# Antibody Fv mutations against a clostridial L7ae-like protein

The target is the 50S ribosomal protein L7ae-like protein from Clostridia.

Target sequence: MLDELKNGRKTVGIKQSLKAVEAGTARLLFIAKDADEKVVGNLKVLAQNSSIEIVYVDTMKQLGKACGIEVGASAACLLK

Starting Fv, numbered sequentially along each chain: VH: EVTLKESGPALVKPTQTLTLTCTFSGFSISTGGLIAGWIRQPPGKALEWLANIERNDEKYYNPSLKNRLTISKDTSKNQVVLTMTNMDPVDTATYYCARTREIGLDVWGQGTMVTVSS VL: DIQMTQSPSSLSASVGDRVTITCLASEDVNNIVAWYQQKPGKAPKLLIYAAGKLESGVPSRFSGSGSGTDYTLTISSLQPEDFATYYCQQEVSSPETFGGGTKVEIK

Backbone model:
């Protein structure tokens, strides 16, 4: 699943991932376990309400690297 | 410690194209993780968001400016560049670049005043 | 576009007063709200992000609260250096709109 973030159609970051979940274009949501809950909390609820699977990644650094960036990310989506 | 500095012309004539650069110090923009944008403020008025360049080089523009804006990166110069076409006197403002870690613009440039007049 | 209606547009208060500034979003902005302080001739400075998270180096007398469409910046005990204009901003959707600003004047 993380392998798909490298080259797949995706969003990277809380703002873009929130838009994708709200628009119904997200098929899978990744959330970093060390992300600030105040930042990611609403996104988790919206994904659950939309029956989107959430995959947890240990750190923001690992999620950022999986997305092909050299900084951390709190969330990312694979798109339909 | 990241700092940003805007540069560009102080005076532009109506119909001309404005090009502004935002030079980053203390952060390499080549990493692909940059989130940055441009904001303007007419004298005595509120802040107006213009454009962002997001992670994965995705770009977003204020639709009220009818495709007059282009945002890009010049990684060789560690700069973010804004181009705005067909300038008008109502576009007279201080132009800021700013960046975020993910949400909240935590680093701003000092701003550059651009006057549009004949 | 999401409108951010900020009130009041200006206020005058004494040192030590509790000051409250509100920002009403035209639709749910999911706590993706920031507050900035701007002094004359200076760039804005981030105070609060994610509706209620205090930016590093910002005095603890500043706080943010709210959810959904209603957001508030509070200064618990106004100081002379808090003379400035304050802005809210939503970052949930483009354009990432700012409120109209609140000018705070010290009596």
């Amino acid at each position: 699943m993380l392998d798909e973030l490298k080259n797949g159609r995706k969003t990277v970051g809380i703002k873009q991932s929130l838009k994708a979940v709200e628009a119904g274009t997200a098929r899978l949501l990744f959330i970093a376990k060390d992300a600030d809950e105040k930042v990611v909390g609403n996104l988790k609820v919206l994904a659950q309400n939309s029956s989107i699977e959430i995959v947890y990644v240990d750190t923001m650094k690992q999620l950022g690297k999986a997305c092909g960036i050299e900084v951390g990310a709190s969330a990312a989506c694979l798109l339909k | 410690e990241v700092t940003l500095k805007e540069s560009g012309p102080a005076l532009v004539k109506p119909t001309q194209t404005l090009t502004l650069t935002c030079t980053f110090s203390g952060f390499s923009i080549s990493t692909g993780g940059l989130i940055a944008g441009w904001i303007r403020q007419p004298p005595g008025k509120a802040l107006e968001w213009l454009a962002n360049i997001e992670r994965n080089d995705e770009k977003y523009y204020n639709p009220s400016l009818k495709n007059r804006l282009t945002i890009s990166k010049d990684t060789s110069k560690n700069q973010v560049v804004l181009t705005m076409t067909n300038m008008d006197p109502v576009d007279t403002a201080t132009y800021y670049c700013a960046r975020t870690r993910e949400i909240g613009l935590d680093v701003w440039g000092q701003g550059t005043m651009v006057t549009v007049s004949s | 576009d999401i409108q951010m209606t900020q009130s009041p547009s200006s206020l005058s208060a004494s040192v030590g007063d509790r000051v409250t500034i509100t920002c009403l979003a035209s639709e749910d902005v999911n706590n993706i709200v920031a507050w900035y302080q701007q002094k004359p001739g200076k760039a804005p400075k981030l105070l609060i992000y994610a509706a209620g998270k205090l930016e590093s180096g910002v005095p603890s007398r500043f706080s943010g609260s709210g959810s959904g469409t209603d957001y508030t910046l509070t200064i618990s005990s106004l100081q002379p250096e808090d003379f400035a204009t304050y802005y809210c901003q939503q970052e949930v959707s483009s354009p990432e709109t700012f409120g109209g600003g609140t000018k705070v004047e010290i009596k």

All structures and binding effects described here come from computation, not measurement.

## The first and second CDR loops

After VH R55Y, the binder is predicted to hold the target about as tightly as the baseline, here the starting Fv. In CDR-H2, arginine rests against target Val12 and Ile69, whereas tyrosine hydrogen-bonds to the Val12 backbone and lies against Gln16. The trade appears even, and arginine stays.

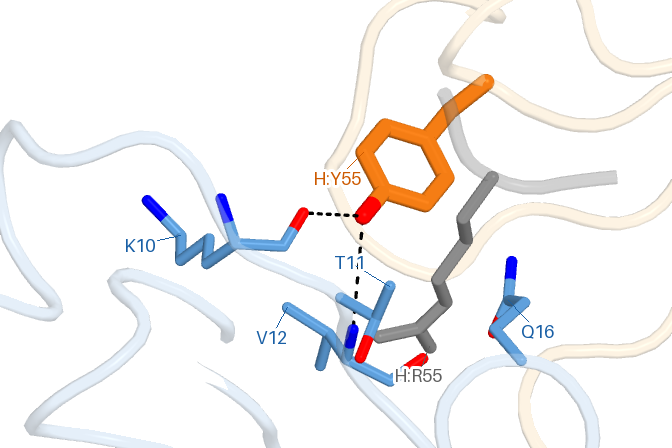
VH R55Y near target Val12 and Gln16, with the old binder overlaid on the new pose, the old side chain gray, the new one orange and target residues blue. Here and below, any dashes link polar atoms that lie close in one sampled model; the text follows the consensus of the predictions, so the two can differ.

With VH F27W, the modelled grip is just as firm. This CDR-H1 phenylalanine has no lasting contact with the target, and even the larger tryptophan only grazes target Val71.

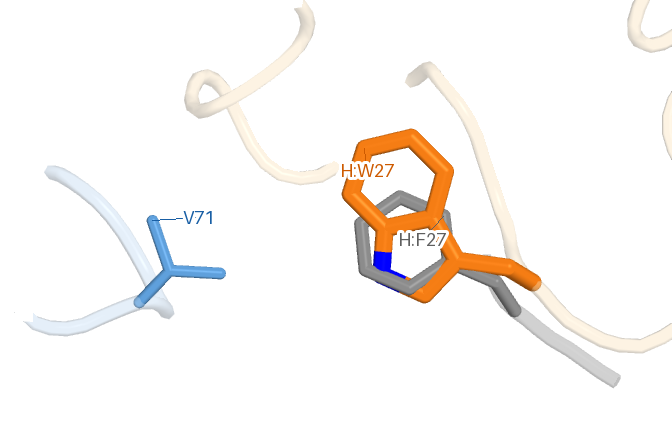
VH F27W with target Val71.

For the VL N31S candidate, computed binding is essentially unchanged. The CDR-L1 asparagine makes no consistent contact, and serine merely brushes target Lys38, so neither polar side chain seems to contribute much.

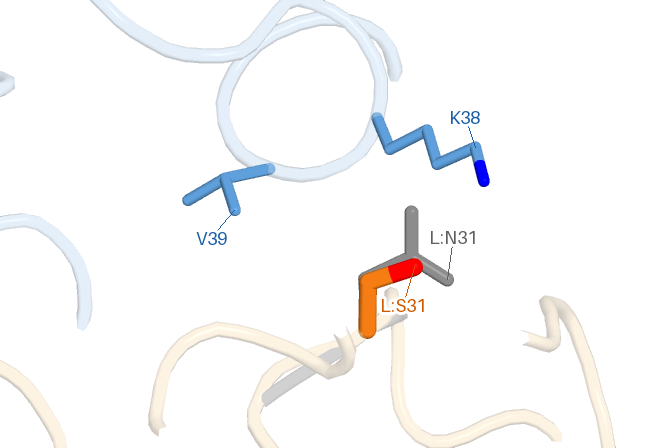
VL N31S near target Lys38 and Val39, with the old binder overlaid on the new pose.

After VH N56D, the expected hold is about as tight as the baseline's. The CDR-H2 asparagine does not reliably engage the target. Aspartate could complement target Lys10 but only skims it and Gln16. Elsewhere, VL Ala50 meets target Val39, without evident benefit.

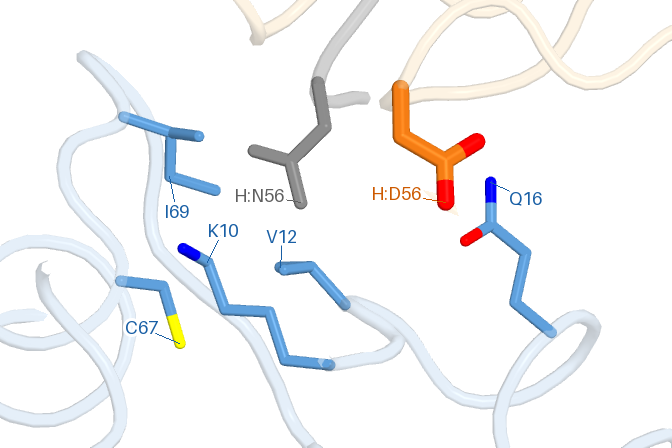
VH N56D with target Lys10, Val12 and Gln16.

## Around target Lys15 and Gln16

With VL E91Y, the binder is predicted to hold the target far less firmly. The CDR-L3 glutamate lies just within reach of target Lys15, and the tyrosine candidate has no reliable bound arrangement to inspect. Losing a negative charge beside the lysine is a plausible cause, perhaps compounded by the ring's bulk.

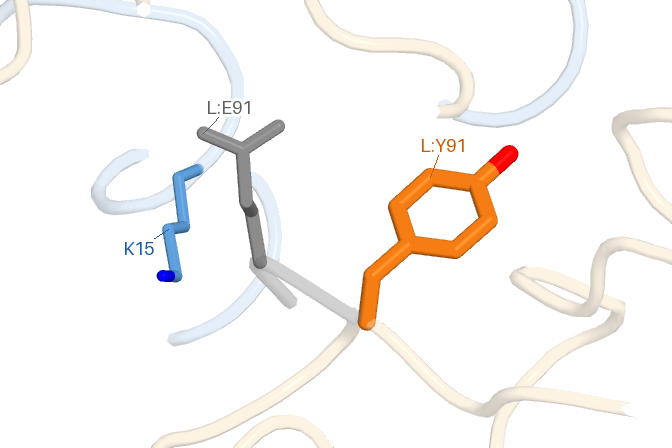
VL E91Y with target Lys15.

For the VH E54W candidate, the modelled interface binds much as before. Tryptophan in CDR-H2 lies against target Lys15 and Gln16, which glutamate only grazes, and VH Thr31 gains a hydrogen bond to target Glu70. The added contact may simply offset the lost charge. The starting Fv remains the baseline.

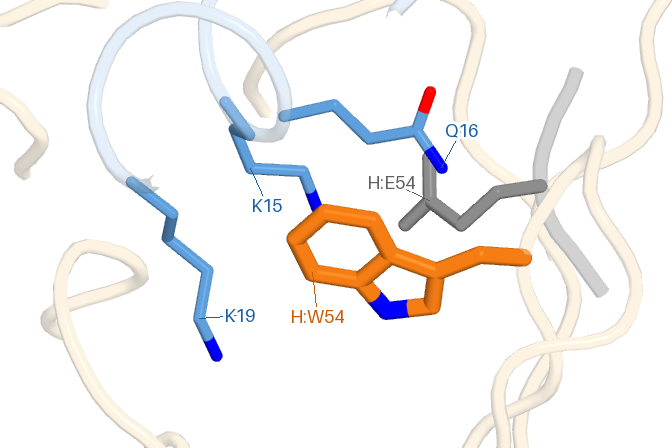
VH E54W with target Lys15, Gln16 and Lys19.

## CDR-L2 and CDR-L1

After VL K53N, the computed hold roughly matches the baseline's. CDR-L2 gives up its salt bridge to target Asp36, and asparagine settles against target Lys38 instead. VH Arg55 gains a backbone hydrogen bond to target Gln16, while VH Glu102 loses packing against target Ile14. The salt bridge looks replaceable, but the mutation is not kept.

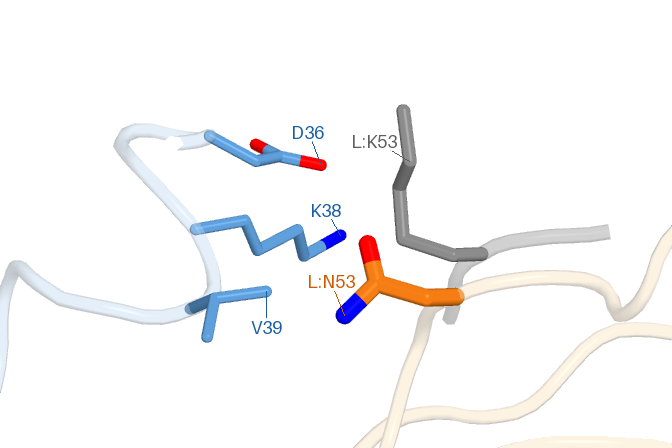
VL K53N with target Asp36, Lys38 and Val39.

With VL N30L, the binder is predicted to hold the target more firmly, and this candidate becomes the baseline. The CDR-L1 asparagine touches target Leu18 and Asn42 and hydrogen-bonds to Glu22. Leucine gives up that bond, keeps the Leu18 contact and bonds to Asn42 through its own backbone. A nonpolar partner probably suits the helical Leu18 better. New backbone hydrogen bonds, from VH Thr31 to target Glu70 and VH Arg55 to target Gln16, may also help.

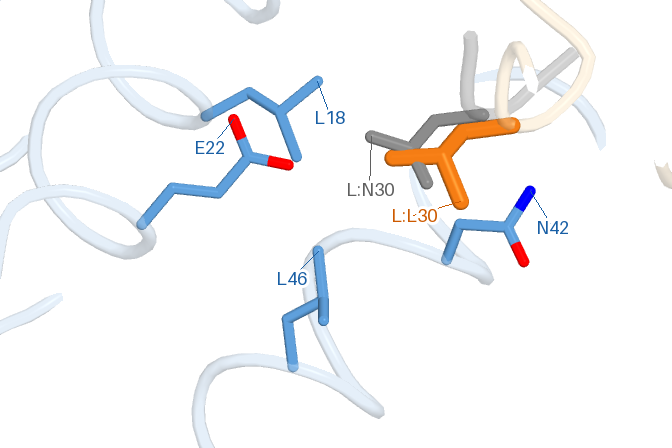
VL N30L with target Leu18, Glu22 and Asn42.

## The VH loops

For the VH E54Q candidate, the modelled interface binds worse. Glutamine sits against target Gln16, replacing glutamate's faint contacts with Lys15 and Gln16, and VH Arg55 loses its bond to that same Gln16. This mutation likely removes a useful charge near the target's lysines without the broad packing that tryptophan offers in return.

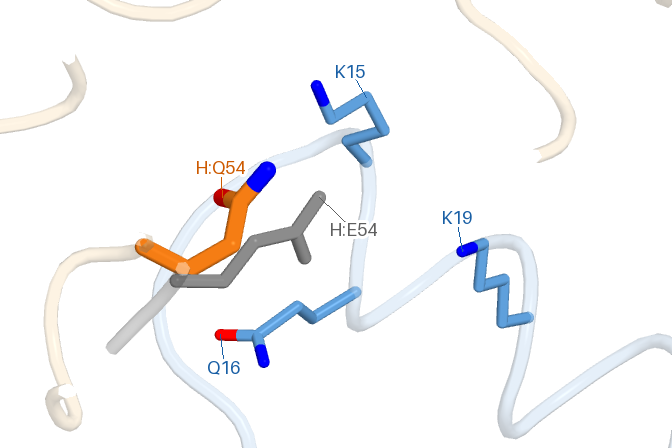
VH E54Q with target Lys15, Gln16 and Lys19.

After VH E102A, the binder is expected to hold on far more loosely than the baseline. This CDR-H3 glutamate contacts target Ile14 and hydrogen-bonds to both the backbone and side chain of target Ser74. Alanine's methyl group cannot make those bonds, which may be why no dependable complex emerges.

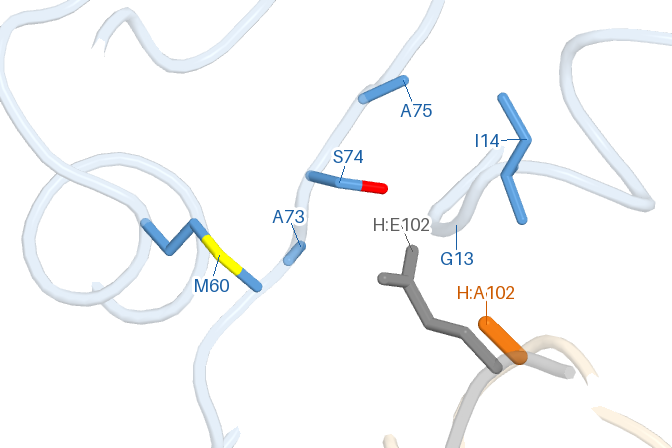
VH E102A, overlaid on the earlier design's pose, near target Gly13, Ile14, Ala73 and Ser74.

With VH G33F, the predicted grip is about as firm as before. Glycine in CDR-H1 scarcely reaches target Ile69, while phenylalanine covers target Val12, Ile69 and Val71. VH Glu102 adds contact with target Gly13 and Ala73, but VH Arg55 exchanges target Val12 and Gln16 for a bond to the Gly68 backbone. That rearrangement may cancel the hydrophobic gain, and glycine stays.

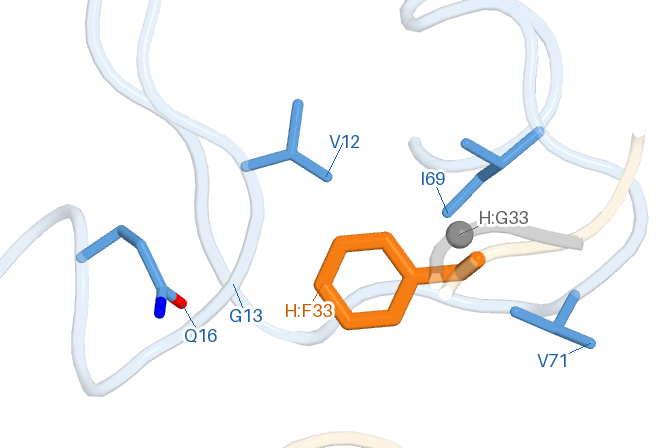
VH G33F with target Val12, Ile69 and Val71.

## The VL loops and CDR-H3

For the VL K53V candidate, the computed interface binds better, and the mutation joins VL N30L in the baseline. Valine keeps lysine's packing against target Asp36 and Lys38 but forgoes the Asp36 salt bridge. VH Arg101 now meets target Val71 and VH Glu102 meets target Gly13 and Ala73, although VH Arg55 loses its bond to target Gln16. Asparagine also removes the positive charge near Lys38 yet brings no gain, so valine's compact, nonpolar shape probably matters.

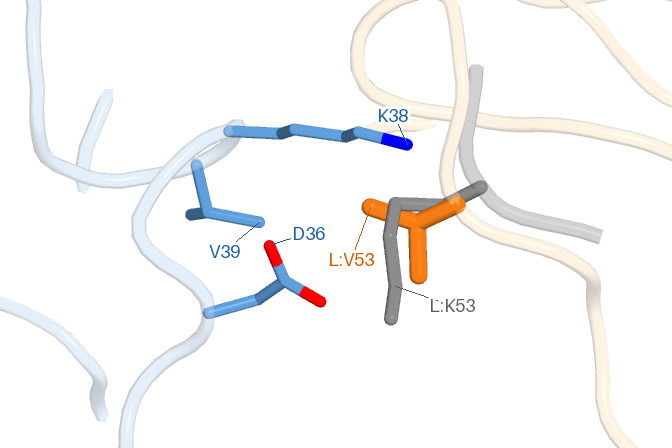
VL K53V with target Asp36, Lys38 and Val39.

After VH E102W, the modelled hold is far looser than the baseline's. Glutamate fits against target Gly13, Ala73 and Ser74, bonding to the Ile14 and Ser74 backbones and the Ser74 hydroxyl. Tryptophan yields no trustworthy pose. With small and large replacements both faring badly, the site appears to need the carboxylate's hydrogen bonds.

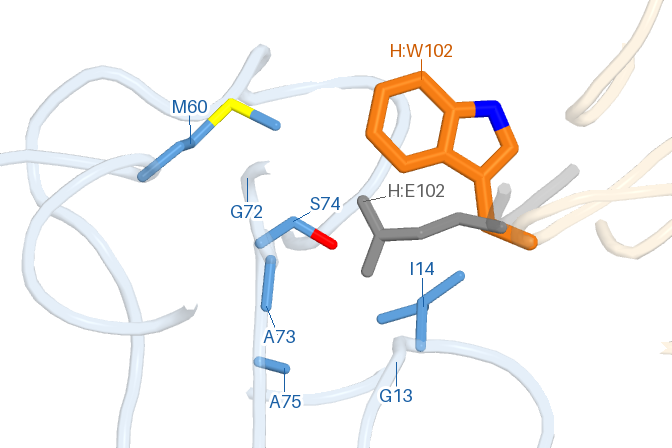
VH E102W with target Gly13, Ile14, Ala73 and Ser74.

With VL E91T, the binder is predicted to hold the target much less firmly. In this baseline, glutamate forms a salt bridge with target Lys15, which the shorter, neutral threonine hardly reaches. VH Glu54 picks up a bridge to that lysine, and VH Arg55 shifts from target Val12 to Ile69. VH Arg101 loses target Val71, and VL Val53 loses target Asp36. Taken with the tyrosine result, this points to lost charge more than to size.

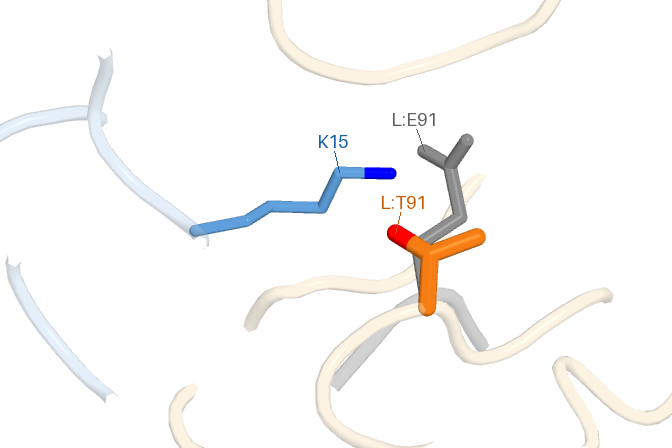
VL E91T with target Lys15.

For the VL V33F candidate, the computed interface binds better, and the mutation is kept. Neither side chain at this CDR-L1 position has a stable target contact. VH Ile35 gains target Lys15 and VL Ala50 gains target Lys38, while VH Glu54, Arg55 and Glu102 lose interactions with target Gln16, Val12 and Gly13, respectively. These contacts do not clearly explain the gain; phenylalanine may reposition the loops from within.

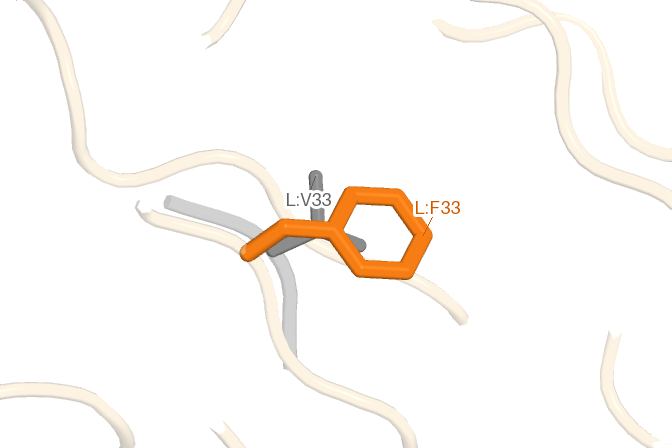
VL V33F, with no target residue near enough to draw.

## The whole interface

The best design combines VL N30L, V33F and K53V. It is predicted to bind far better than the starting Fv, with a confidently modelled interface.

Final Fv: VH: EVTLKESGPALVKPTQTLTLTCTFSGFSISTGGLIAGWIRQPPGKALEWLANIERNDEKYYNPSLKNRLTISKDTSKNQVVLTMTNMDPVDTATYYCARTREIGLDVWGQGTMVTVSS VL: DIQMTQSPSSLSASVGDRVTITCLASEDVLNIFAWYQQKPGKAPKLLIYAAGVLESGVPSRFSGSGSGTDYTLTISSLQPEDFATYYCQQEVSSPETFGGGTKVEIK

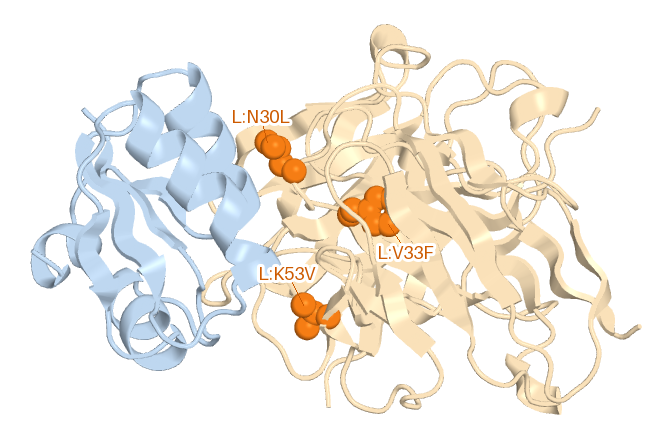
The final complex, with the target pale blue, the binder pale orange and side chains that differ from the start as orange spheres.

The predictions favor acidic anchors: VH Glu102 to hydrogen-bond with target Ser74, and VL Glu91 to pair with target Lys15. VL Glu96 bridges to the same lysine, though no candidate tests it. At VH position 54, glutamate, which ends up paired with target Lys19, is preferred to glutamine, while tryptophan is tolerated in the starting Fv.

Around those anchors, the predictions favor nonpolar side chains: VL Leu30 against target Leu18, VL Val53 against target Asp36 and Lys38, and VL Phe33 away from direct contact. Larger aromatic groups at VH positions 27, 33, 54 and 55 bring no clear computed gain. The changes to avoid most are replacements of VH Glu102 or VL Glu91, where small and bulky neutral residues alike sharply weaken predicted binding.